# Nanobody variants against an ArnR1-like winged helix-turn-helix protein

The target is an ArnR1-like winged helix-turn-helix domain-containing protein from Nitrososphaeria.

Target sequence: MAAVIRSQRSESKVKAKGYRTHYDCVYDALLYLKNQPIPLTKYRISTNKHTLTSLLSNQFIKPVTNKNLILNSEYTDVPHYTISPKGIEYIKRYESLKQLFTD

Starting nanobody, numbered sequentially along its chain: QVQLVEYGGGSVQAGGYLRLSCVASGSSISNYVMGWYRQAPGKERELVASIGIGGVAQYADSVKGRFTISRDNAKNTVYLQMNSLKPEDTAVYYCAAWQLLDADFAYWGQGTQVTVSS

Co-folded model of the target and the binder:
Amino acid sequence: MAAVIRSQRSESKVKAKGYRTHYDCVYDALLYLKNQPIPLTKYRISTNKHTLTSLLSNQFIKPVTNKNLILNSEYTDVPHYTISPKGIEYIKRYESLKQLFTD
Amino acid sequence: QVQLVEYGGGSVQAGGYLRLSCVASGSSISNYVMGWYRQAPGKERELVASIGIGGVAQYADSVKGRFTISRDNAKNTVYLQMNSLKPEDTAVYYCAAWQLLDADFAYWGQGTQVTVSS
Repeated sequence: MAAVIRSQRSESKVKAKGYRTHYDCVYDALLYLKNQPIPLTKYRISTNKHTLTSLLSNQFIKPVTNKNLILNSEYTDVPHYTISPKGIEYIKRYESLKQLFTD
Repeated sequence: QVQLVEYGGGSVQAGGYLRLSCVASGSSISNYVMGWYRQAPGKERELVASIGIGGVAQYADSVKGRFTISRDNAKNTVYLQMNSLKPEDTAVYYCAAWQLLDADFAYWGQGTQVTVSS
């Protein structure tokens, strides 16, 4: 369940008011990815198009070149991702901010 | 730095079970993602199961429901419980350790042979 400041998922097209919900979705995706024992394809990281776009464009996730880390050979031609150092930093800053709300 | 040694390989009839152990030394595995790989003759080495620092596991489709990976950080050991074994599971099984941010520093064991006869 996301959102320290917003307790429910926003509907699509919530732009200005969705920044906090968007931040929660990015956090959720990054935390999930960080905890996985393998790189994941982008759709396994998040099903939300805006979240995926943000993860990629901000380089919060990075493609994996080490094929030994990929489960099942039929997936090797699809890009797989793991969390980047910038993604780790995002998690840290998000959690620091959340701590201010005693949640 | 991390040395890995596999134990528990052997020969078994189809439908049987084996439990592999991977004992680490030199460093604690608590900060490593641990994995089991296998390589059959004439085939590329493939990831069979992987388990993260927090205990989340993922499995190759060919072994889901039959194999279980687990870790015991206090014993510096990773296990692979293999049930309902099939002849196509015959391979050399390798233990590996790595960190997702630095996957180029993977450490490998020497491997243990598993043979499943029909």

All structures and effects on binding are computed predictions, not measurements.

## 1. I53R

In your view, is the I53R variant a gain or a loss for binding?

Result: A predicted gain. Neither isoleucine nor arginine at this CDR2 position keeps steady contact with the target, so local contacts do not explain it. Farther away, the binder's L101 begins to pack against the target's I88, which suggests an indirect effect. This variant replaces the starting design as the reference.

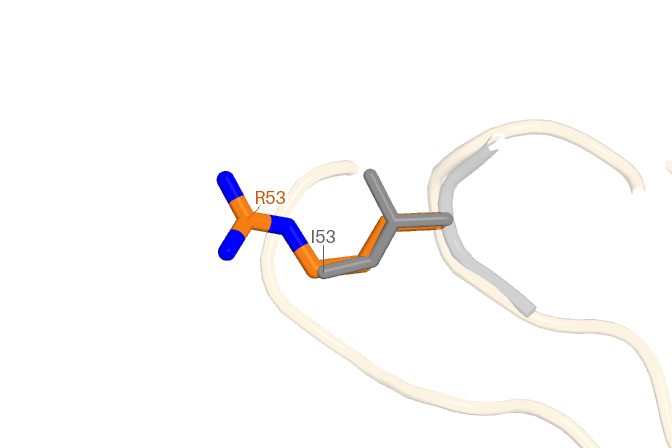
I53R, with the old side chain gray and the new one orange; target residues, blue in these close-ups, are too distant to appear here. Each close-up shows one of several predicted models, with close polar atoms joined by dashes; the description keeps to bonds found in a majority of the models.

## 2. V56I and Q58V

Can you tell whether V56I and Q58V together affect binding?

Result: They seem to: predicted binding weakens. Both lie in CDR2. I56 keeps valine's contact with the target's P37 and adds N35. V58 still rests against the target's P37 and I38 and reaches L71, but cannot make glutamine's hydrogen bond to Q36. Backbone hydrogen bonds from the binder's D61 and A103 also disappear. The lost bonds may outweigh the added packing, though neither mutation can be blamed alone. The reference stands.

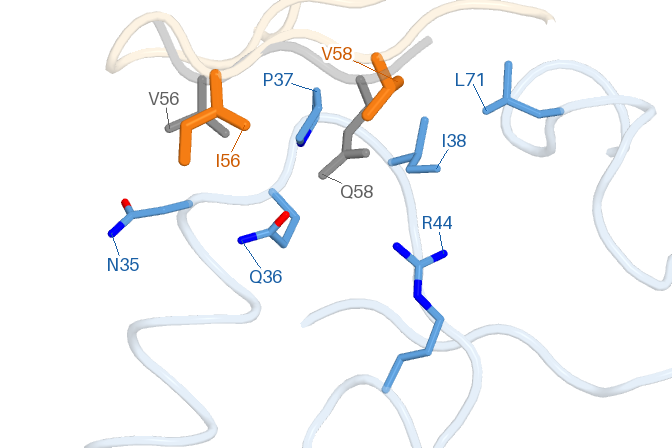
V56I and Q58V beside the target's N35, Q36, P37, I38 and L71.

## 3. G52Q

Does the G52Q variant enhance binding?

Result: No, predicted binding is about the same. This CDR2 glycine only grazes the target's P37. Glutamine lies against the target's N35 and P37 and hydrogen-bonds to the backbone of K34 and Q36. The cost of immobilizing and desolvating a flexible polar side chain may cancel those gains. G52 stays.

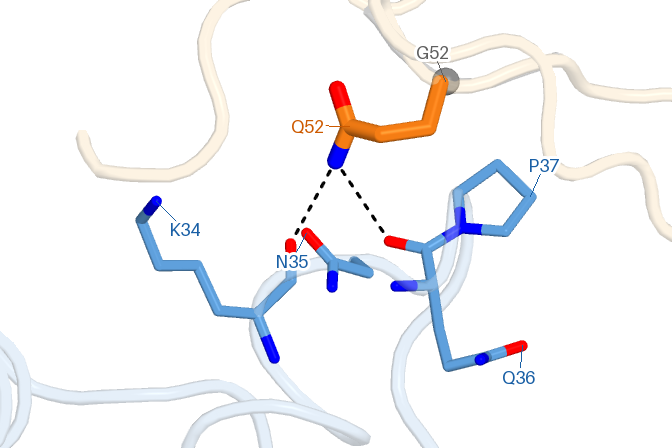
G52Q with the target's K34, N35, Q36 and P37.

## 4. G52L

Relative to the reference, would G52L raise or lower binding?

Result: Lower it sharply, the prediction says. Glycine's light touch on the target's P37 gives way to a model with no reliable bound arrangement, so there are no new contacts to interpret. Since glutamine fits, size alone is an unlikely cause. Branched, nonpolar leucine may be a poor match for the target's backbone here. The mutation is dropped.

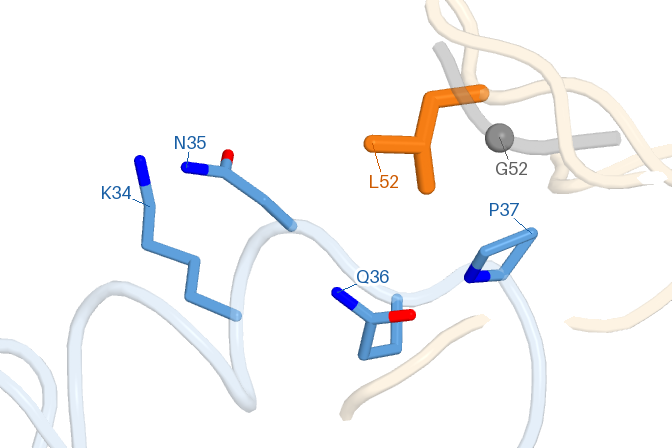
G52L near the target's K34, N35, Q36 and P37.

## 5. S50K and G52D

With S50K and G52D, is binding tightened or loosened?

Result: Greatly loosened, by the look of the prediction. In the reference, CDR2's S50 sits against the target's P37 and hydrogen-bonds to its backbone, while G52 skims the same residue. The variant cannot be placed on the target with confidence. Burying two charges beside a proline ring is plausibly costly, but their effects cannot be separated. Neither is kept.

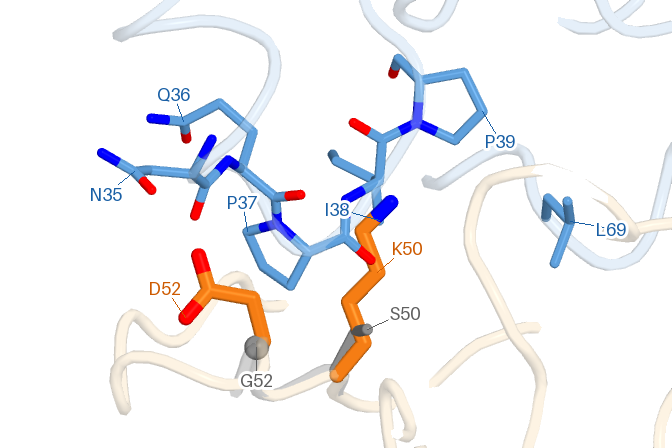
S50K and G52D, laid onto the earlier design's pose, near the target's N35, Q36, P37, I38 and P39.

## 6. L100V and A103P

Do L100V and A103P make the association less stable?

Result: No, predicted stability is about the same. In CDR3, L100 brushes the target's K34, Q36 and T82, and valine is similarly marginal beside T82 and I83. At binder position 103, alanine's backbone hydrogen bond to the target's N66 gives way to proline packing against L69. This looks like an even exchange, and the reference is unchanged.

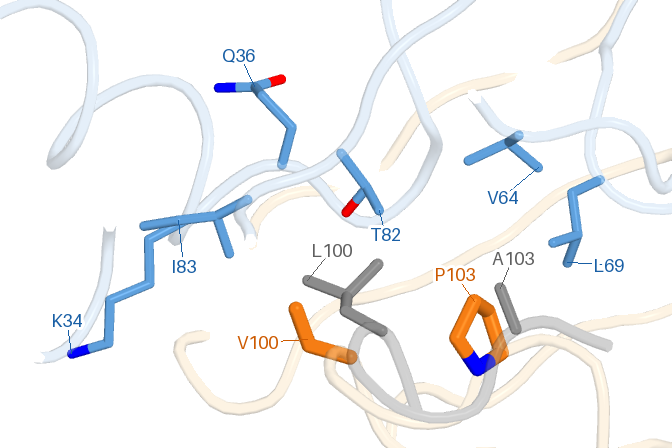
L100V and A103P among the target's K34, Q36, V64, L69, T82 and I83.

## 7. Q58L

Would you call Q58L a gain or a loss for binding?

Result: A large predicted loss. Leucine touches the target's I38 and L71 but gives up both glutamine's hydrogen bond to Q36 and its packing on P37. The binder's D61 also loses its backbone bond to the target's N72, and new contacts from the binder's W98 and L100 do not compensate. Valine keeps P37 in variant 2, so leucine's shape may be the difficulty. Q58L is discarded.

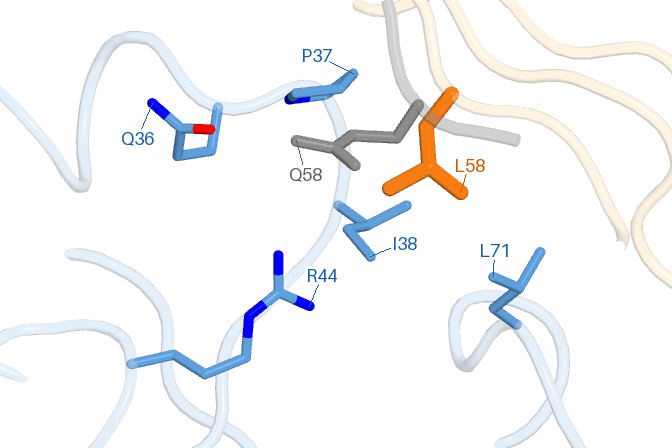
Q58L with the target's Q36, P37, I38, R44 and L71.

## 8. Q58V and A106L

Can you tell whether Q58V with A106L changes binding?

Result: It seems to: predicted binding improves. V58 again trades the hydrogen bond to the target's Q36 for contact with L71, while holding P37 and I38. In CDR3, A106 has no lasting contact, whereas leucine reaches the target's L69. The binder's A103 gains packing on the target's V64 and its D104 a backbone bond to N66, though its L101 leaves I88.

Pairing two leucines plausibly buries useful nonpolar surface, but neither mutation is tested alone. Both enter the reference, joining I53R.

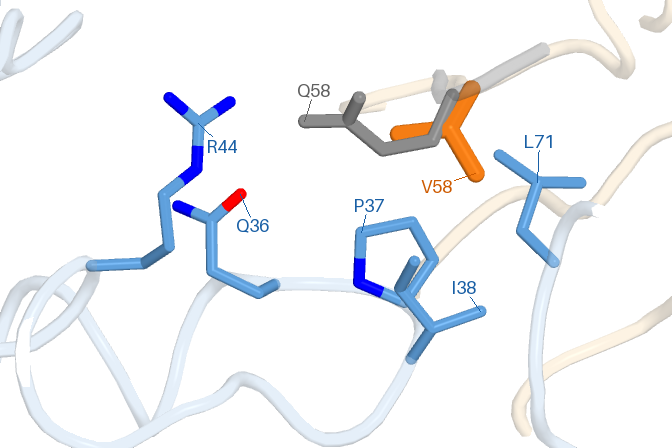
Q58V, one of the two mutations, beside the target's Q36, P37, I38 and L71.

## 9. G52L

Does G52L enhance binding in this updated reference?

Result: No, it reduces predicted binding. This time leucine has an interpretable position against the target's N35, Q36 and P37, far more contact than glycine makes. However, the binder's V56 loses its hold on the target's P37. Leucine may displace a useful neighbor without supplying the hydrogen bonds that glutamine offers. G52 remains.

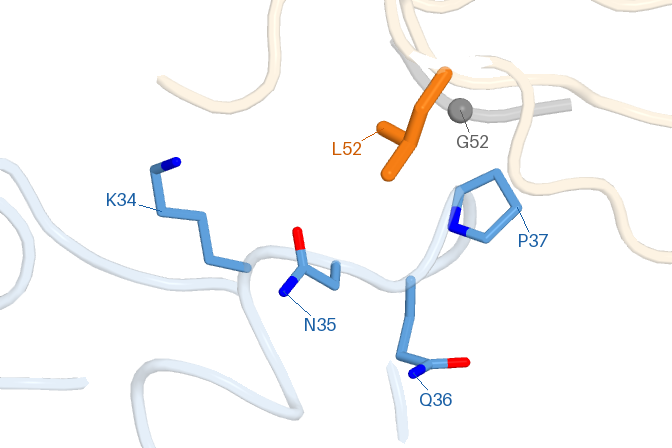
G52L alongside the target's K34, N35, Q36 and P37.

## 10. Y59P and L101Y

Compared with the reference, would Y59P and L101Y raise or lower binding?

Result: Lower it, according to the model. Tyrosine and proline at CDR2 position 59 both merely graze the target's L71, but the neighboring V58 loses contact with the target's I38. In CDR3, Y101 retains the backbone hydrogen bond to the target's K62 while exchanging leucine's packing on S84 and P85 for I88. Proline may distort its strand, or the aromatic ring may fit poorly. Neither is carried forward.

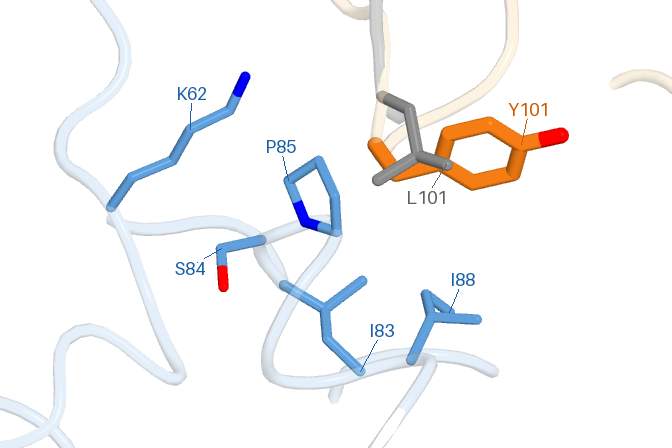
L101Y, one of the pair, with the target's K62, S84, P85 and I88.

## 11. L101Y and L106N

With L101Y and L106N, is binding tightened or loosened?

Result: Much loosened, as predicted here. Y101 keeps leucine's contacts with the target's K62, S84 and P85 and adds I88. N106 replaces packing on the target's L69 with a hydrogen bond to N66, while the binder's D104 loses its own bond to that residue. Uncovering nonpolar L69 is a plausible cause, although tyrosine may share responsibility. Both leucines stay.

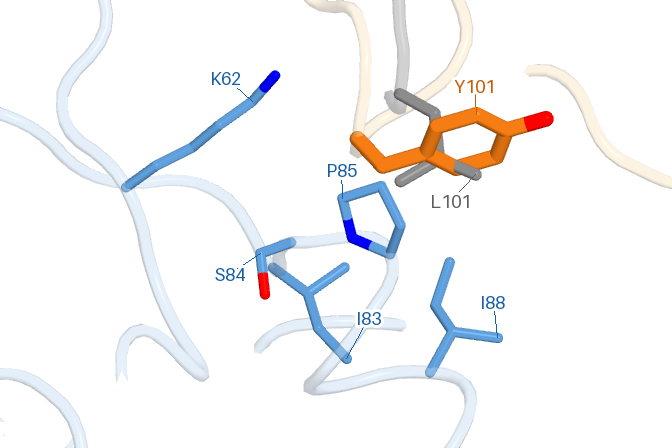
L101Y, from this pair of mutations, near the target's K62, I83, S84, P85 and I88.

## 12. Y59P and D104N

Do Y59P and D104N destabilize the association?

Result: Yes, it is predicted to be less stable. P59, like tyrosine, hardly meets the target's L71, although the binder's A60 now packs there. In CDR3, N104 only brushes the target's N66, where aspartate makes a backbone hydrogen bond. Because that bond uses the main chain, its loss suggests a shifted loop. Y59P is also present in variant 10 and may contribute. The reference holds.

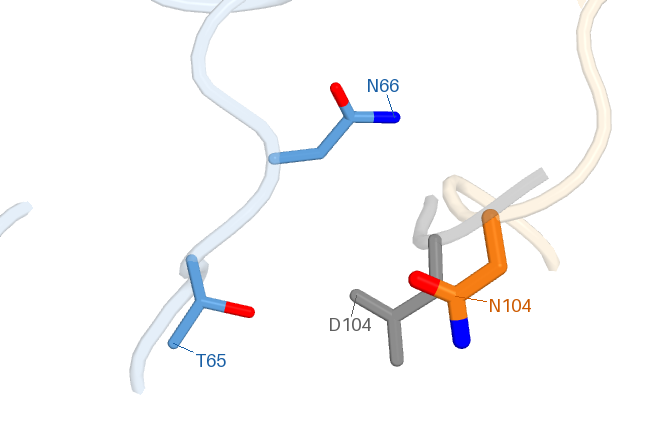
D104N, one of the two mutations, beside the target's T65 and N66.

## 13. A103P

Is A103P on its own a gain or a loss for binding, in your view?

Result: Seemingly neither; the prediction is a wash. Proline preserves alanine's packing on the target's V64 and its backbone bond to N66. The binder's L101 loses contacts with the target's K62 and S84, and its D104 loses the bond to N66. A stiffer loop might offset these losses. The mutation is not adopted here.

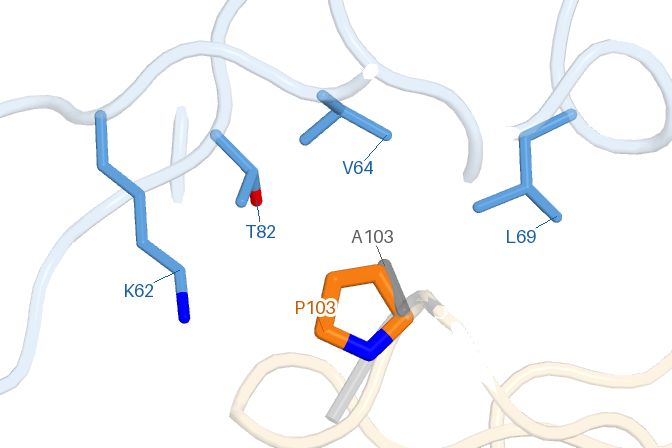
A103P with the target's K62, V64, L69 and T82.

## 14. L100G

Can you tell whether L100G affects binding?

Result: It seems to: predicted binding weakens. In this reference L100 rests against the target's K34, whereas glycine only skims T82 and I83. The binder's L101 also leaves the target's S84. New contacts from the binder's R53, W98 and D104 do not make up the difference. Valine is tolerated in variant 6 with little contact, so glycine may chiefly make CDR3 too flexible. L100 is retained.

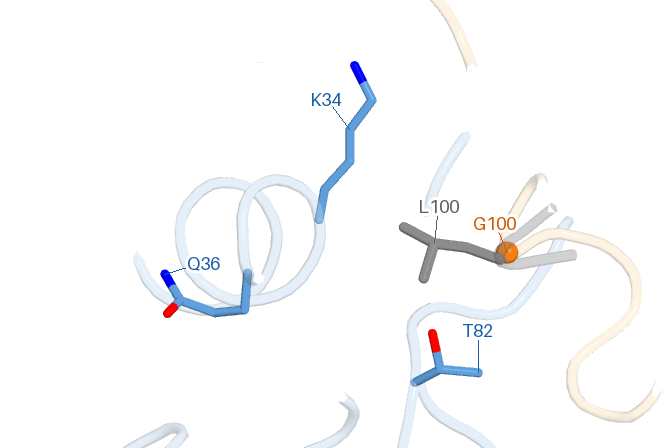
L100G near the target's K34, Q36 and T82.

## 15. V33N and A103P

Do V33N and A103P together enhance binding?

Result: Yes, they enhance predicted binding. N33 in CDR1 packs against the target's P37 as valine does, and P103 keeps the contacts with the target's V64 and N66. The differences lie elsewhere. A hydrogen bond to the target's P37 backbone now comes from the binder's W98 instead of S50. The binder's L47 and L101 gain packing on the target's I38 and I88 respectively, while its V58 leaves L71 and its L100 leaves K34.

Since A103P alone is neutral on the same reference, V33N appears responsible, possibly in cooperation with proline, through a resettling of the interface. Both join the reference.

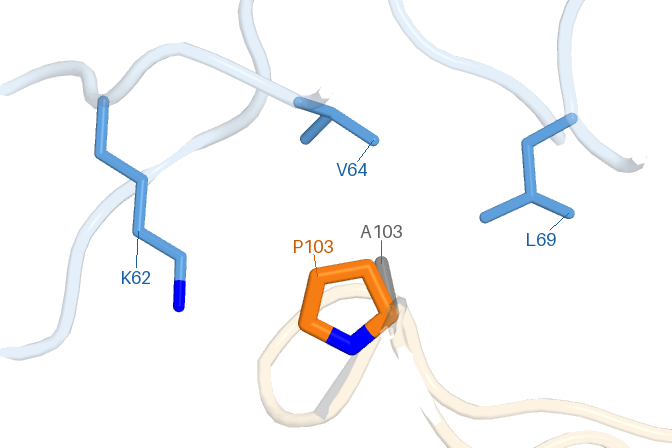
A103P, one of the pair, beside the target's K62, V64 and L69.

## 16. V56I and L106V

Relative to the reference, would V56I and L106V raise or lower binding?

Result: Lower it greatly, by prediction. I56 contacts the target's N35 in place of P37. V106, shorter than leucine, scarcely reaches the target's L69 or N66. Both substitutions stay hydrophobic, yet each forfeits a packing partner, suggesting that length and shape matter. Their shares of the loss are unknown, and neither is kept.

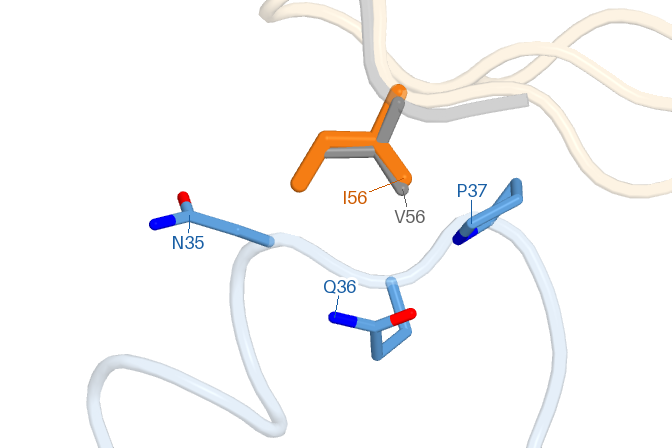
V56I, one of the two mutations, with the target's N35, Q36 and P37.

## 17. L100N and L101F

With L100N and L101F, is binding tightened or loosened?

Result: Greatly loosened in the model. N100 hydrogen-bonds to the backbone of the target's K34, where leucine only brushes T82. F101, however, loses leucine's backbone bond to the target's K62 and its packing on P85 and I88. The binder's L47 also leaves the target's I38, despite regained contacts from the binder's V58 and D61. A poorly seated phenyl ring could explain this, though it is not tested alone. The reference stands.

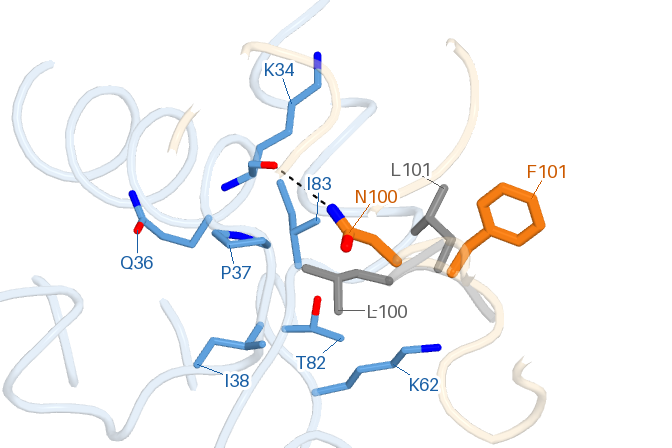
L100N and L101F among the target's K34, Q36, P37, K62, T82 and I83.

## What this target wants from a binder

The best design is variant 15, carrying V33N, I53R, Q58V, A103P and A106L. Its predicted binding is far better than that of the starting design, and its interface is modelled with confidence.

Final sequence: QVQLVEYGGGSVQAGGYLRLSCVASGSSISNYNMGWYRQAPGKERELVASIGRGGVAVYADSVKGRFTISRDNAKNTVYLQMNSLKPEDTAVYYCAAWQLLDPDFLYWGQGTQVTVSS

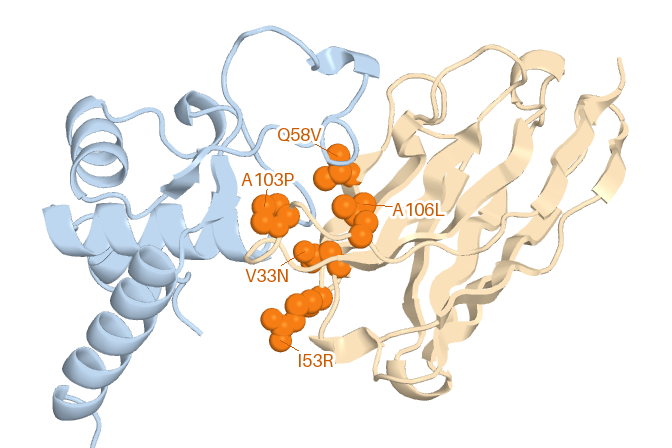
The final complex, with the target pale blue, the binder pale orange and side chains that differ from the start as orange spheres.

The predictions favor compact, uncharged side chains around the target's P37: the binder's N33, S50, V56 and V58, with W98 hydrogen-bonding to the proline's backbone. Binder position 52 accepts glycine or glutamine. Arginine is favored at 53, without a steady contact to explain why.

In CDR3, they favor leucine at 101 against the target's P85 and I88, and leucine at 106 alongside W98 against the target's L69. Alanine or proline at 103 covers the target's V64 and bonds through its backbone to N66. The framework also contributes: L47 meets the target's I38 and L71, Y37 and W108 meet its N68, and E46 hydrogen-bonds to its N72.

The clearest things to avoid in the binder are leucine at 52 or 58 and glycine at 100, each unfavorable alone. Evidence from paired mutations also cautions against charges at 50 and 52, isoleucine at 56, proline at 59, aromatic rings at 101, asparagine at 100 or 104, and shorter or polar side chains at 106. Overall, the predictions favor side chains that fit these patches without displacing their neighbors.